The target is a DUF2384 domain-containing protein from an unclassified Rhodanobacter, possibly a single domain of it.

Target sequence: MGSSIESRRDEAIPSLPADERQAVFRAALRIERDPREATGWYLHTRIAELDDLTAAQLVACGRAAEVMRFLEAVCSGARD

Starting nanobody, numbered sequentially along the chain: QVQLVETGGGLVQAGGSLRLSCAASGRTGRVLVYAWFRQAPGTEREFVALIKWYGSTYYADSVKGRFVISRDNDKNMAYLQMNSLKSEDTAIYYCGAIVSASLGGKGSPSDYDYWGQGTQVTVSS

Predicted complex (target, then binder):
């Protein structure tokens, strides 16, 4: 039983789900300007590159940084 | 610099099918939106269908149920499967692409960063 999450005892929690959710959503809005479609993507679109999980699921599991890197790759000329 | 090349146009009888392809090349990053527009003589370029990088699609009412847009991100390709073709589908079909993260809207030709030269589709009665 692993309940020793130490993010709450002595440090700011920069990865709080609400903050991370907002950061991911802002990044998605740079790509999809319509907030309703960005919300739909966030909640419902499974990301094949990330275990077929939605952005919402990934954020809830503490993997928001992976979603941010994915969105950054979508936006950039990362194609070589 | 992004180049788009359409293929697959031609002459087909009414009720028939064609599949158009759009190949993207150059320094693009991931293409955010592929779209097909068409233009008949004496008209403005008309929206047909689009597909976003995450697979979401949108169709003009006149083609819903007959046309299917798809894409292959690994190959930088988009496709338009056109079924149950009618004479009113006769037009030059253009592939458009949005590659910039800052773009919104998608139903207007002015929203697109790049265009192909077009491929003719002619549907005979």
């Amino acid at each position: 039983m692993g309940s020793s999450i130490e993010s709450r005892r002595d440090e700011a929690i920069p990865s709080l789900p609400a903050d991370e959710r907002q950061a991911v959503f802002r990044a998605a809005l740079r790509i999809e300007r319509d907030p309703r479609e960005a919300t739909g993507w966030y909640l419902h679109t499974r990301i094949a590159e990330l275990d077929d999980l939605t952005a919402a699921q990934l954020v809830a599991c503490g993997r928001a940084a992976e979603v941010m890197r994915f969105l950054e790759a979508v936006c950039s000329g990362a194609r070589d | 610099q992004v180049q788009l090349v359409e293929t697959g146009g031609g002459l087909v009888q009414a009720g028939g099918s064609l599949r158009l392809s759009c190949a993207a090349s150059g320094r693009t990053g991931r293409v955010l939106v592929y779209a097909w527009f068409r233009q008949a003589p004496g008209t403005e370029r008309e929206f047909v269908a689009l597909i976003k990088w995450y697979g979401s699609t949108y169709y003009a009412d006149s083609v819903k149920g007959r046309f299917v847009i798809s894409r292959d991100n690994d190959k930088n390709m988009a496709y338009l499967q056109m079924n149950s073709l009618k004479s009113e589908d006769t037009a030059i079909y253009y592939c458009g692409a949005i590659v910039s993260a800052s773009l919104g809207g998608k139903g207007s030709p002015s929203d697109y960063d790049y265009w192909g030269q077009g491929t003719q589709v002619t549907v005979s009665s």

Every structure and binding outcome described here was computed, and none was measured.

The first round changed lysine 52 to histidine in the nanobody's CDR2, and predicted affinity decreased. Histidine is shorter than lysine and mostly uncharged, so a useful positive charge may have been lost. Neither design could be placed reliably on the target, however, so no contact supported that idea. The starting design remained the parent, the best design so far and the basis for the next change.

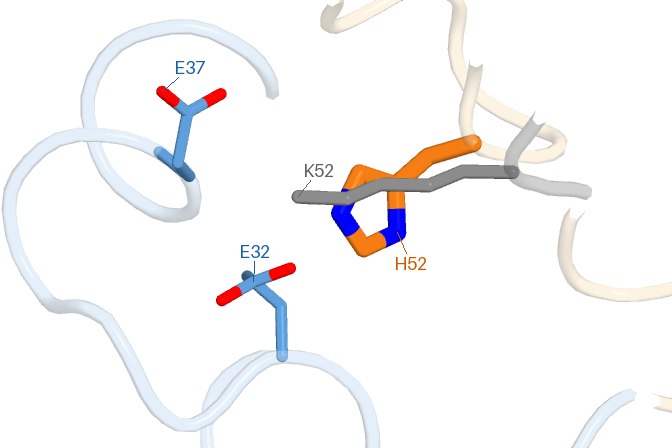
Lysine 52 to histidine near target Glu32 and Glu37, with the old side chain in gray, the new one in orange and target residues in blue. Throughout, dashed lines are the polar contacts of just the one model drawn; the text counts only contacts that most of the models share.

Changing leucine 103 to aspartate in CDR3 left predicted affinity about the same. The parent offered no dependable contacts for comparison, while the new Asp103 rested against target Arg33. Despite their opposite charges, they formed no salt bridge, and the change was not kept.

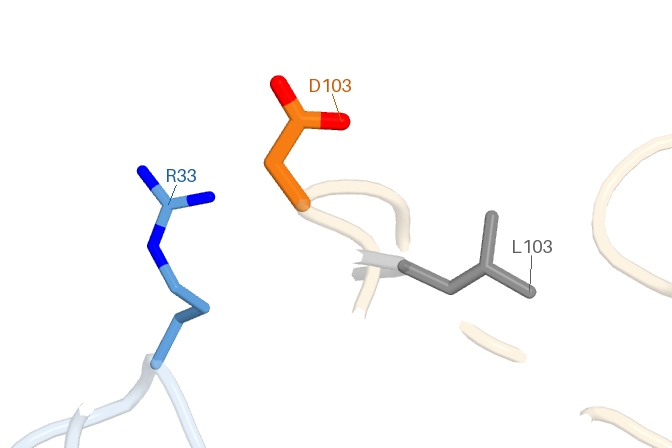
Leucine 103 to aspartate beside target Arg33, with the old binder laid onto the new pose.

The third round paired tyrosine 54 to leucine in CDR2 with glycine 104 to aspartate in CDR3, and the variant came out behind in the prediction. It gave up an aromatic ring in one loop and glycine's flexibility in another. With its placement as uncertain as the parent's, neither loss could be singled out.

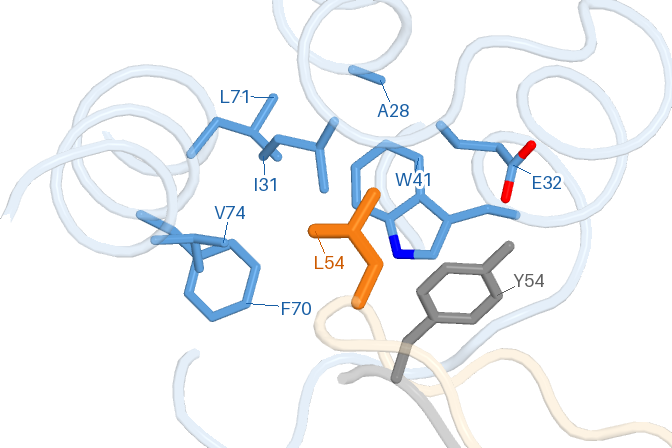
Tyrosine 54 to leucine, shown with target Ala28, Ile31, Glu32, Trp41, Phe70, Leu71 and Val74.

The same positions were then changed differently, tyrosine 54 to proline and glycine 104 to arginine, and this variant was expected to be a weaker binder. Again no reliable binding mode emerged. Opposite charges at 104 had now fared poorly, but both variants also lacked Tyr54, so the cause stayed open.

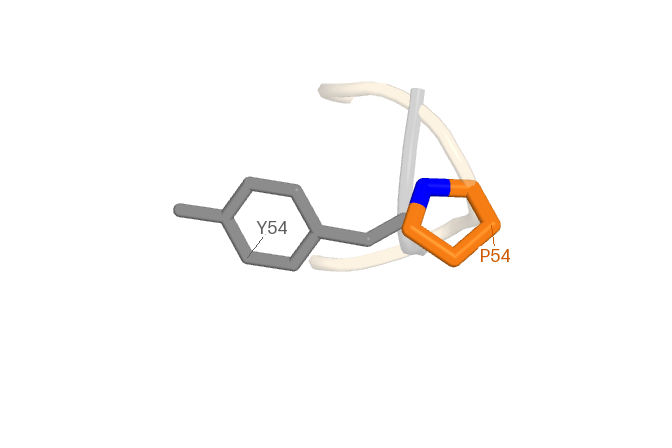
Tyrosine 54 to proline, with the old binder laid onto the new pose and no target residue close enough to draw.

With serine 100 changed to aspartate in CDR3, predicted affinity increased. The earlier design had no settled position on the target, and Asp100 itself made no consistent contact, so the contacts did not explain the gain. An effect on the loop's shape was one possibility. This variant became the parent.

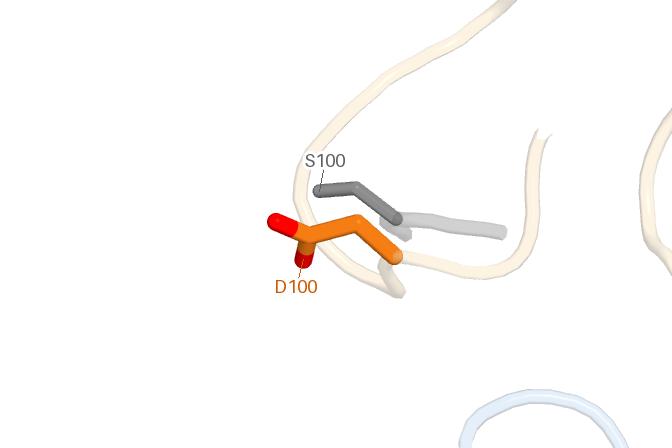
Serine 100 to aspartate, with no target residue close enough to draw.

Round six changed leucine 32 to isoleucine in CDR1 and came out far ahead in the prediction. Leu32 had lain against target Ile31 and Val74, whereas Ile32 kept only the Ile31 contact. Elsewhere, binder Ala101 settled against target Ile31 and Arg33, and binder Tyr54 lost a hydrogen bond to target Glu32. Isoleucine is hydrophobic like leucine but branches closer to the backbone, which may have let CDR3 sit better on the target. The change was carried forward.

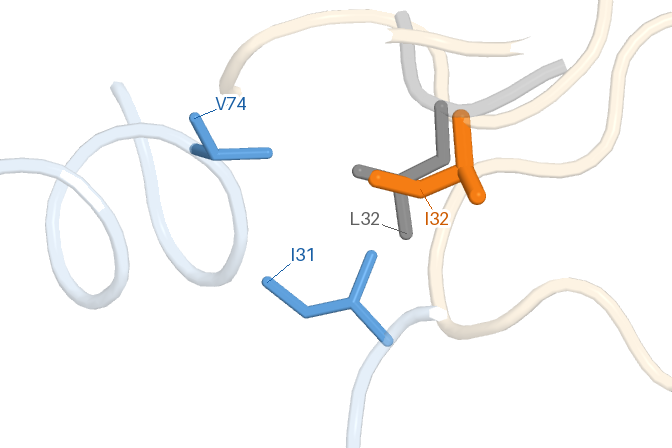
Leucine 32 to isoleucine, shown with target Ile31 and Val74.

Predicted affinity decreased sharply when glycine 29 was changed to serine in CDR1. Gly29 had grazed target Ala73, Val74, Ser76, Gly77 and Ala78, where a helix gives way to the C-terminal tail, but the variant had no dependable placement. Glycine can approach closely and adopt backbone angles that other residues resist, so even a small side chain may have been too much. The parent kept its glycine.

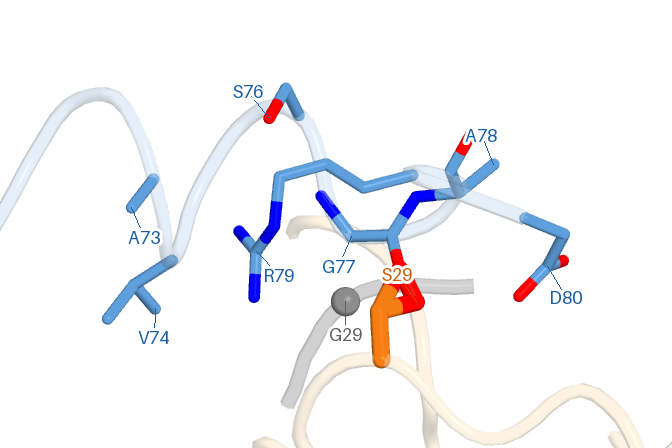
Glycine 29 to serine, shown with target Ala73, Val74 and Ser76 through Asp80.

Round eight combined tyrosine 58 to asparagine in CDR2 with alanine 101 to glutamate in CDR3, giving what was expected to be a much weaker binder. Tyr58 had hydrogen bonded to target Glu37, and the shorter Asn58 made no lasting contact. Glu101 formed a salt bridge with target Arg33 but gave up alanine's packing against Ile31 and Arg33. The new charge pair apparently did not repay the losses, although the two changes could not be judged separately. Both were dropped.

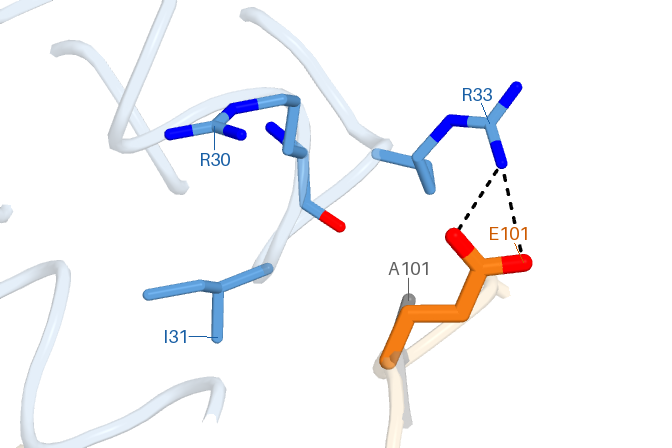
Alanine 101 to glutamate, shown with target Arg30, Ile31 and Arg33.

Two CDR1 changes followed, arginine 27 to valine and threonine 28 to isoleucine, and predicted affinity increased. Neither Arg27 nor Val27 touched the target consistently. Thr28 had brushed target Gly77 and Ala78, while Ile28 brushed Cys75, Ser76, Gly77 and Arg79. Binder Trp53 also lost its packing against target Phe70. These shifts did not clearly account for the gain, but the pair entered the new parent.

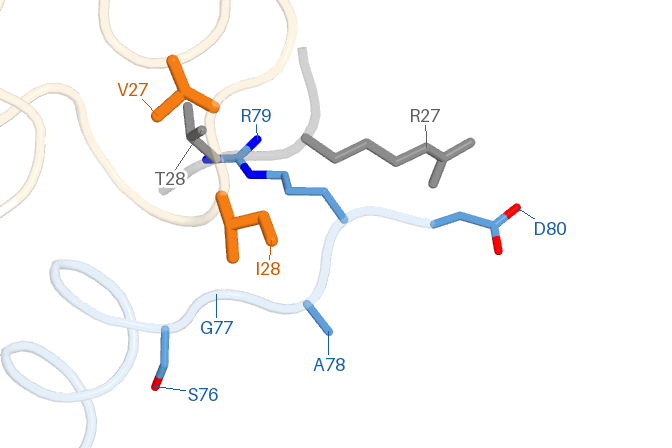
Threonine 28 to isoleucine and arginine 27 to valine, shown with target Ser76 through Asp80.

Round ten returned isoleucine 28 to threonine and, in CDR3, changed leucine 103 to proline and tyrosine 114 to tryptophan. The variant came out ahead in the prediction. Where Ile28 had made only glancing contacts, Thr28 hydrogen bonded to the backbone of target Gly77 through both its own backbone and its hydroxyl, and lay against Arg79. Pro103 touched target Arg33 more lightly than leucine had, and Trp114 just reached Ala78, where tyrosine had made no steady contact.

In addition, the backbone of binder Gly29 gained a hydrogen bond to target Ser76, and binder Val99 gained packing and a backbone hydrogen bond with Gly77. This closer pairing with the target's tail plausibly underlay the improvement. No single change could take the credit, especially as Thr28 had been present earlier without these bonds. All three were kept.

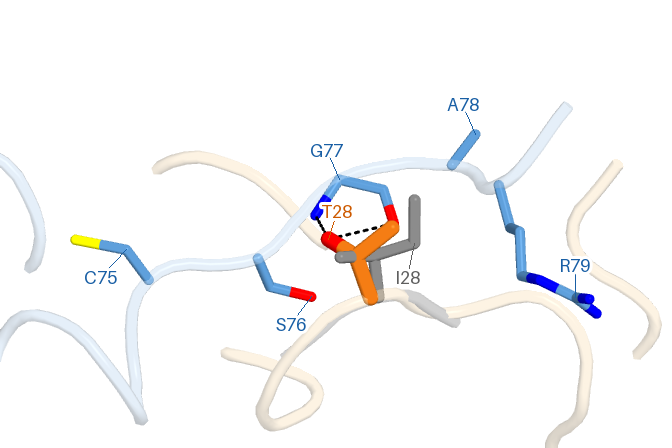
Isoleucine 28 to threonine, shown with target Cys75 through Arg79.

The next round changed valine 27 to alanine, isoleucine 32 to tyrosine and serine 102 to lysine, and predicted affinity decreased greatly. In the parent, Val27 skimmed the target's tail and Ile32 lay against target Ile31 and Ser76. Ser102, in CDR3, paired its backbone with those of target Ile31 and Arg33, while hydrogen bonding to and resting on Glu32. The variant could not be placed with confidence. Bulkier residues at 32 and 102 may have crowded the interface, but any of the three changes could have contributed, and none was kept.

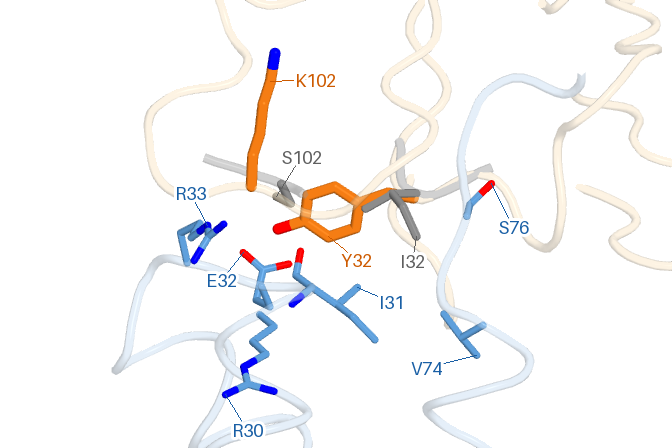
Serine 102 to lysine and isoleucine 32 to tyrosine near target Arg30 through Arg33, Val74 and Ser76, with the variant laid onto the earlier design's pose.

Changed alone, serine 102 to arginine came out far behind in the prediction. Serine's hydrogen bonds disappeared, and Arg102 merely grazed target Arg30, Ile31 and Arg33. Binder Pro103 now leaned on Arg33, but Ala101 lost its packing and Gly29 lost its bond to target Ser76. A long, positive side chain probably suited this close-fitting, arginine-flanked site poorly, a reading that also fitted the lysine variant. Ser102 stayed.

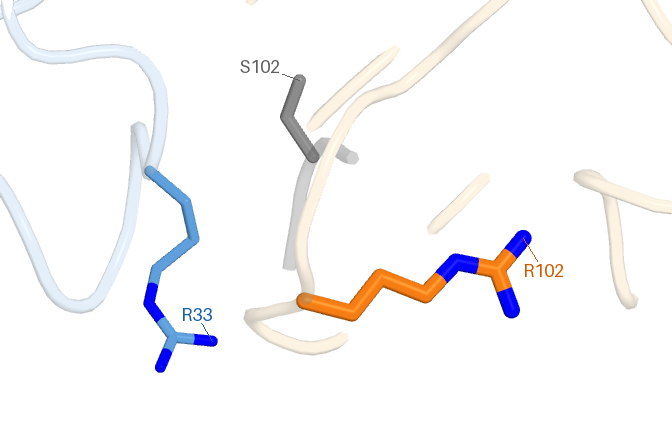
Serine 102 to arginine beside target Arg33, with the old binder laid onto the new pose.

Changing threonine 28 to asparagine together with glycine 29 to threonine produced a design expected to be a much weaker binder. Asn28 hydrogen bonded to the backbone of target Asp80 instead of Gly77. Thr29 pressed against target Ser76 and Gly77 but lacked glycine's bond to Ser76. Binder Gln1 and Gly26 also lost their backbone bonds to target Arg79, and binder Val2 left Ala78. The tail seemed to have slipped out of alignment, consistent with the earlier cost of a side chain at 29, though Asn28 may have shared the blame. The parent was retained.

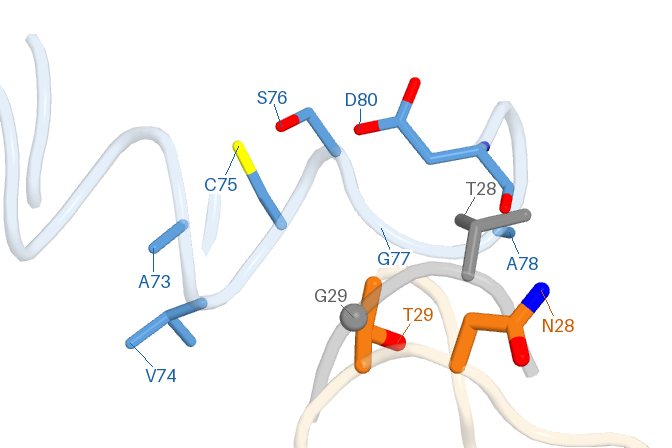
Glycine 29 to threonine and threonine 28 to asparagine, shown with target Ala73 through Ala78 and Asp80.

In round fourteen, valine 27 was changed to serine, and predicted affinity decreased steeply. Val27 had only lightly touched target Ser76, Gly77 and Arg79, and Ser27 made no steady contact. Yet binder Gln1, Val2 and Gly26 again lost their hold on the tail, while Tyr58 gained packing against target Glu37. Valine's branched, nonpolar side chain may therefore have served mainly to position CDR1 and the nearby N-terminus. It remained in the parent.

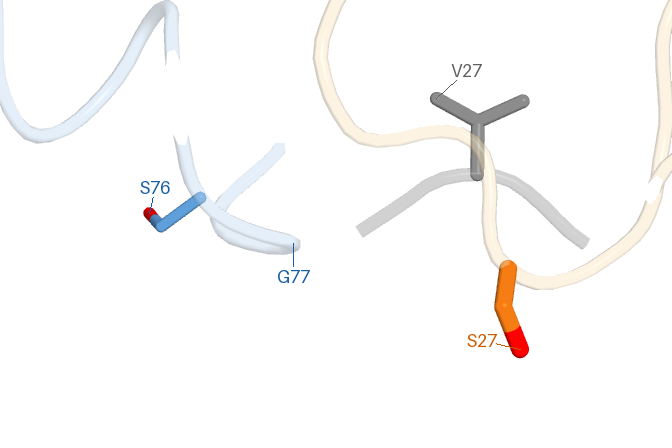
Valine 27 to serine, shown with target Ser76 and Gly77.

Round fifteen changed valine 27 to arginine, glycine 29 to serine and aspartate 100 to serine, and came out far behind in the prediction. The parent's Gly29 bond to target Ser76 gave way to an uncertain placement, as did the light contacts of Val27 with the tail and of Asp100 with target Arg30, Ile31 and Ser76. The variant undid two changes from favorable rounds and repeated the costly Ser29, so all three may have contributed. It was set aside.

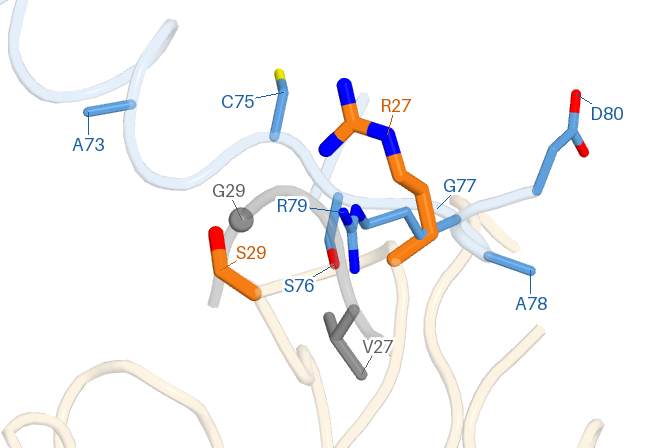
Glycine 29 to serine and valine 27 to arginine near target Ala73 and Cys75 through Asp80, with the variant laid onto the earlier design's pose.

When tyrosine 54 was changed to arginine, the nanobody was expected to be a far weaker binder. Tyr54 had rested against target Trp41 and Thr45, and without it no reliable binding mode was found. A flexible, charged side chain was probably a poor substitute for the aromatic ring. The earlier leucine and proline variants agreed with a preference for tyrosine, although each carried a second change.

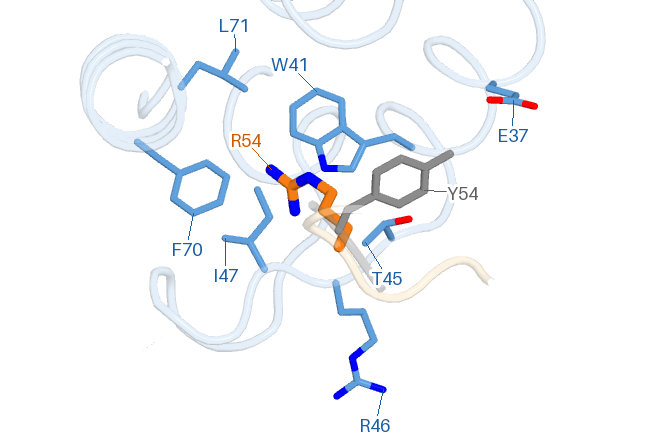
Tyrosine 54 to arginine near target Glu37, Trp41, Thr45, Arg46, Ile47, Phe70 and Leu71, with the variant laid onto the earlier design's pose.

The best design overall was the one from round ten. It differed from the start by Val27, Ile32, Asp100, Pro103 and Trp114, had a confidently modelled interface, and was expected to be a much stronger binder.

Final sequence: QVQLVETGGGLVQAGGSLRLSCAASGVTGRVIVYAWFRQAPGTEREFVALIKWYGSTYYADSVKGRFVISRDNDKNMAYLQMNSLKSEDTAIYYCGAIVDASPGGKGSPSDYDWWGQGTQVTVSS

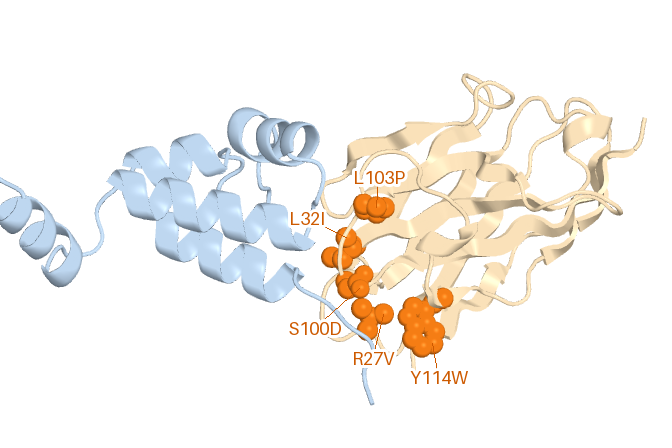
The whole final complex, with the target in pale blue, the binder in pale orange and the side chains that differ from the start as orange spheres.

Taken together, the predictions favored a binder that fitted closely along two stretches of target backbone. The tail from Ser76 to Arg79 was held by binder Gln1, Val2, Gly26, Thr28, Gly29 and Val99, largely through backbone hydrogen bonds. It was best served by a branched, nonpolar valine at 27, threonine's hydroxyl at 28 and no side chain at 29. The stretch from Ile31 to Arg33 suited compact binder residues, with isoleucine at 32 and alanine at 101 for packing and serine at 102 for hydrogen bonding. Aspartate at 100 was also favored, for reasons the contacts left unclear.

On the target's helices, the modelled interface relied on aromatic side chains, with binder Trp53 against Ile31, Trp41, Leu71 and Val74, and binder Tyr54 against Trp41 and Thr45. Positive binder residues belonged where they met acidic partners: Lys52 formed salt bridges with target Glu32 and Glu37, and Arg30 formed one with Glu49 while lying against Phe70 and Val74. The predictions disfavored replacing Gly29 or Lys52, putting serine at 27, placing long positive side chains at 54 or 102, and trading existing packing and hydrogen bonds for a salt bridge to target Arg33.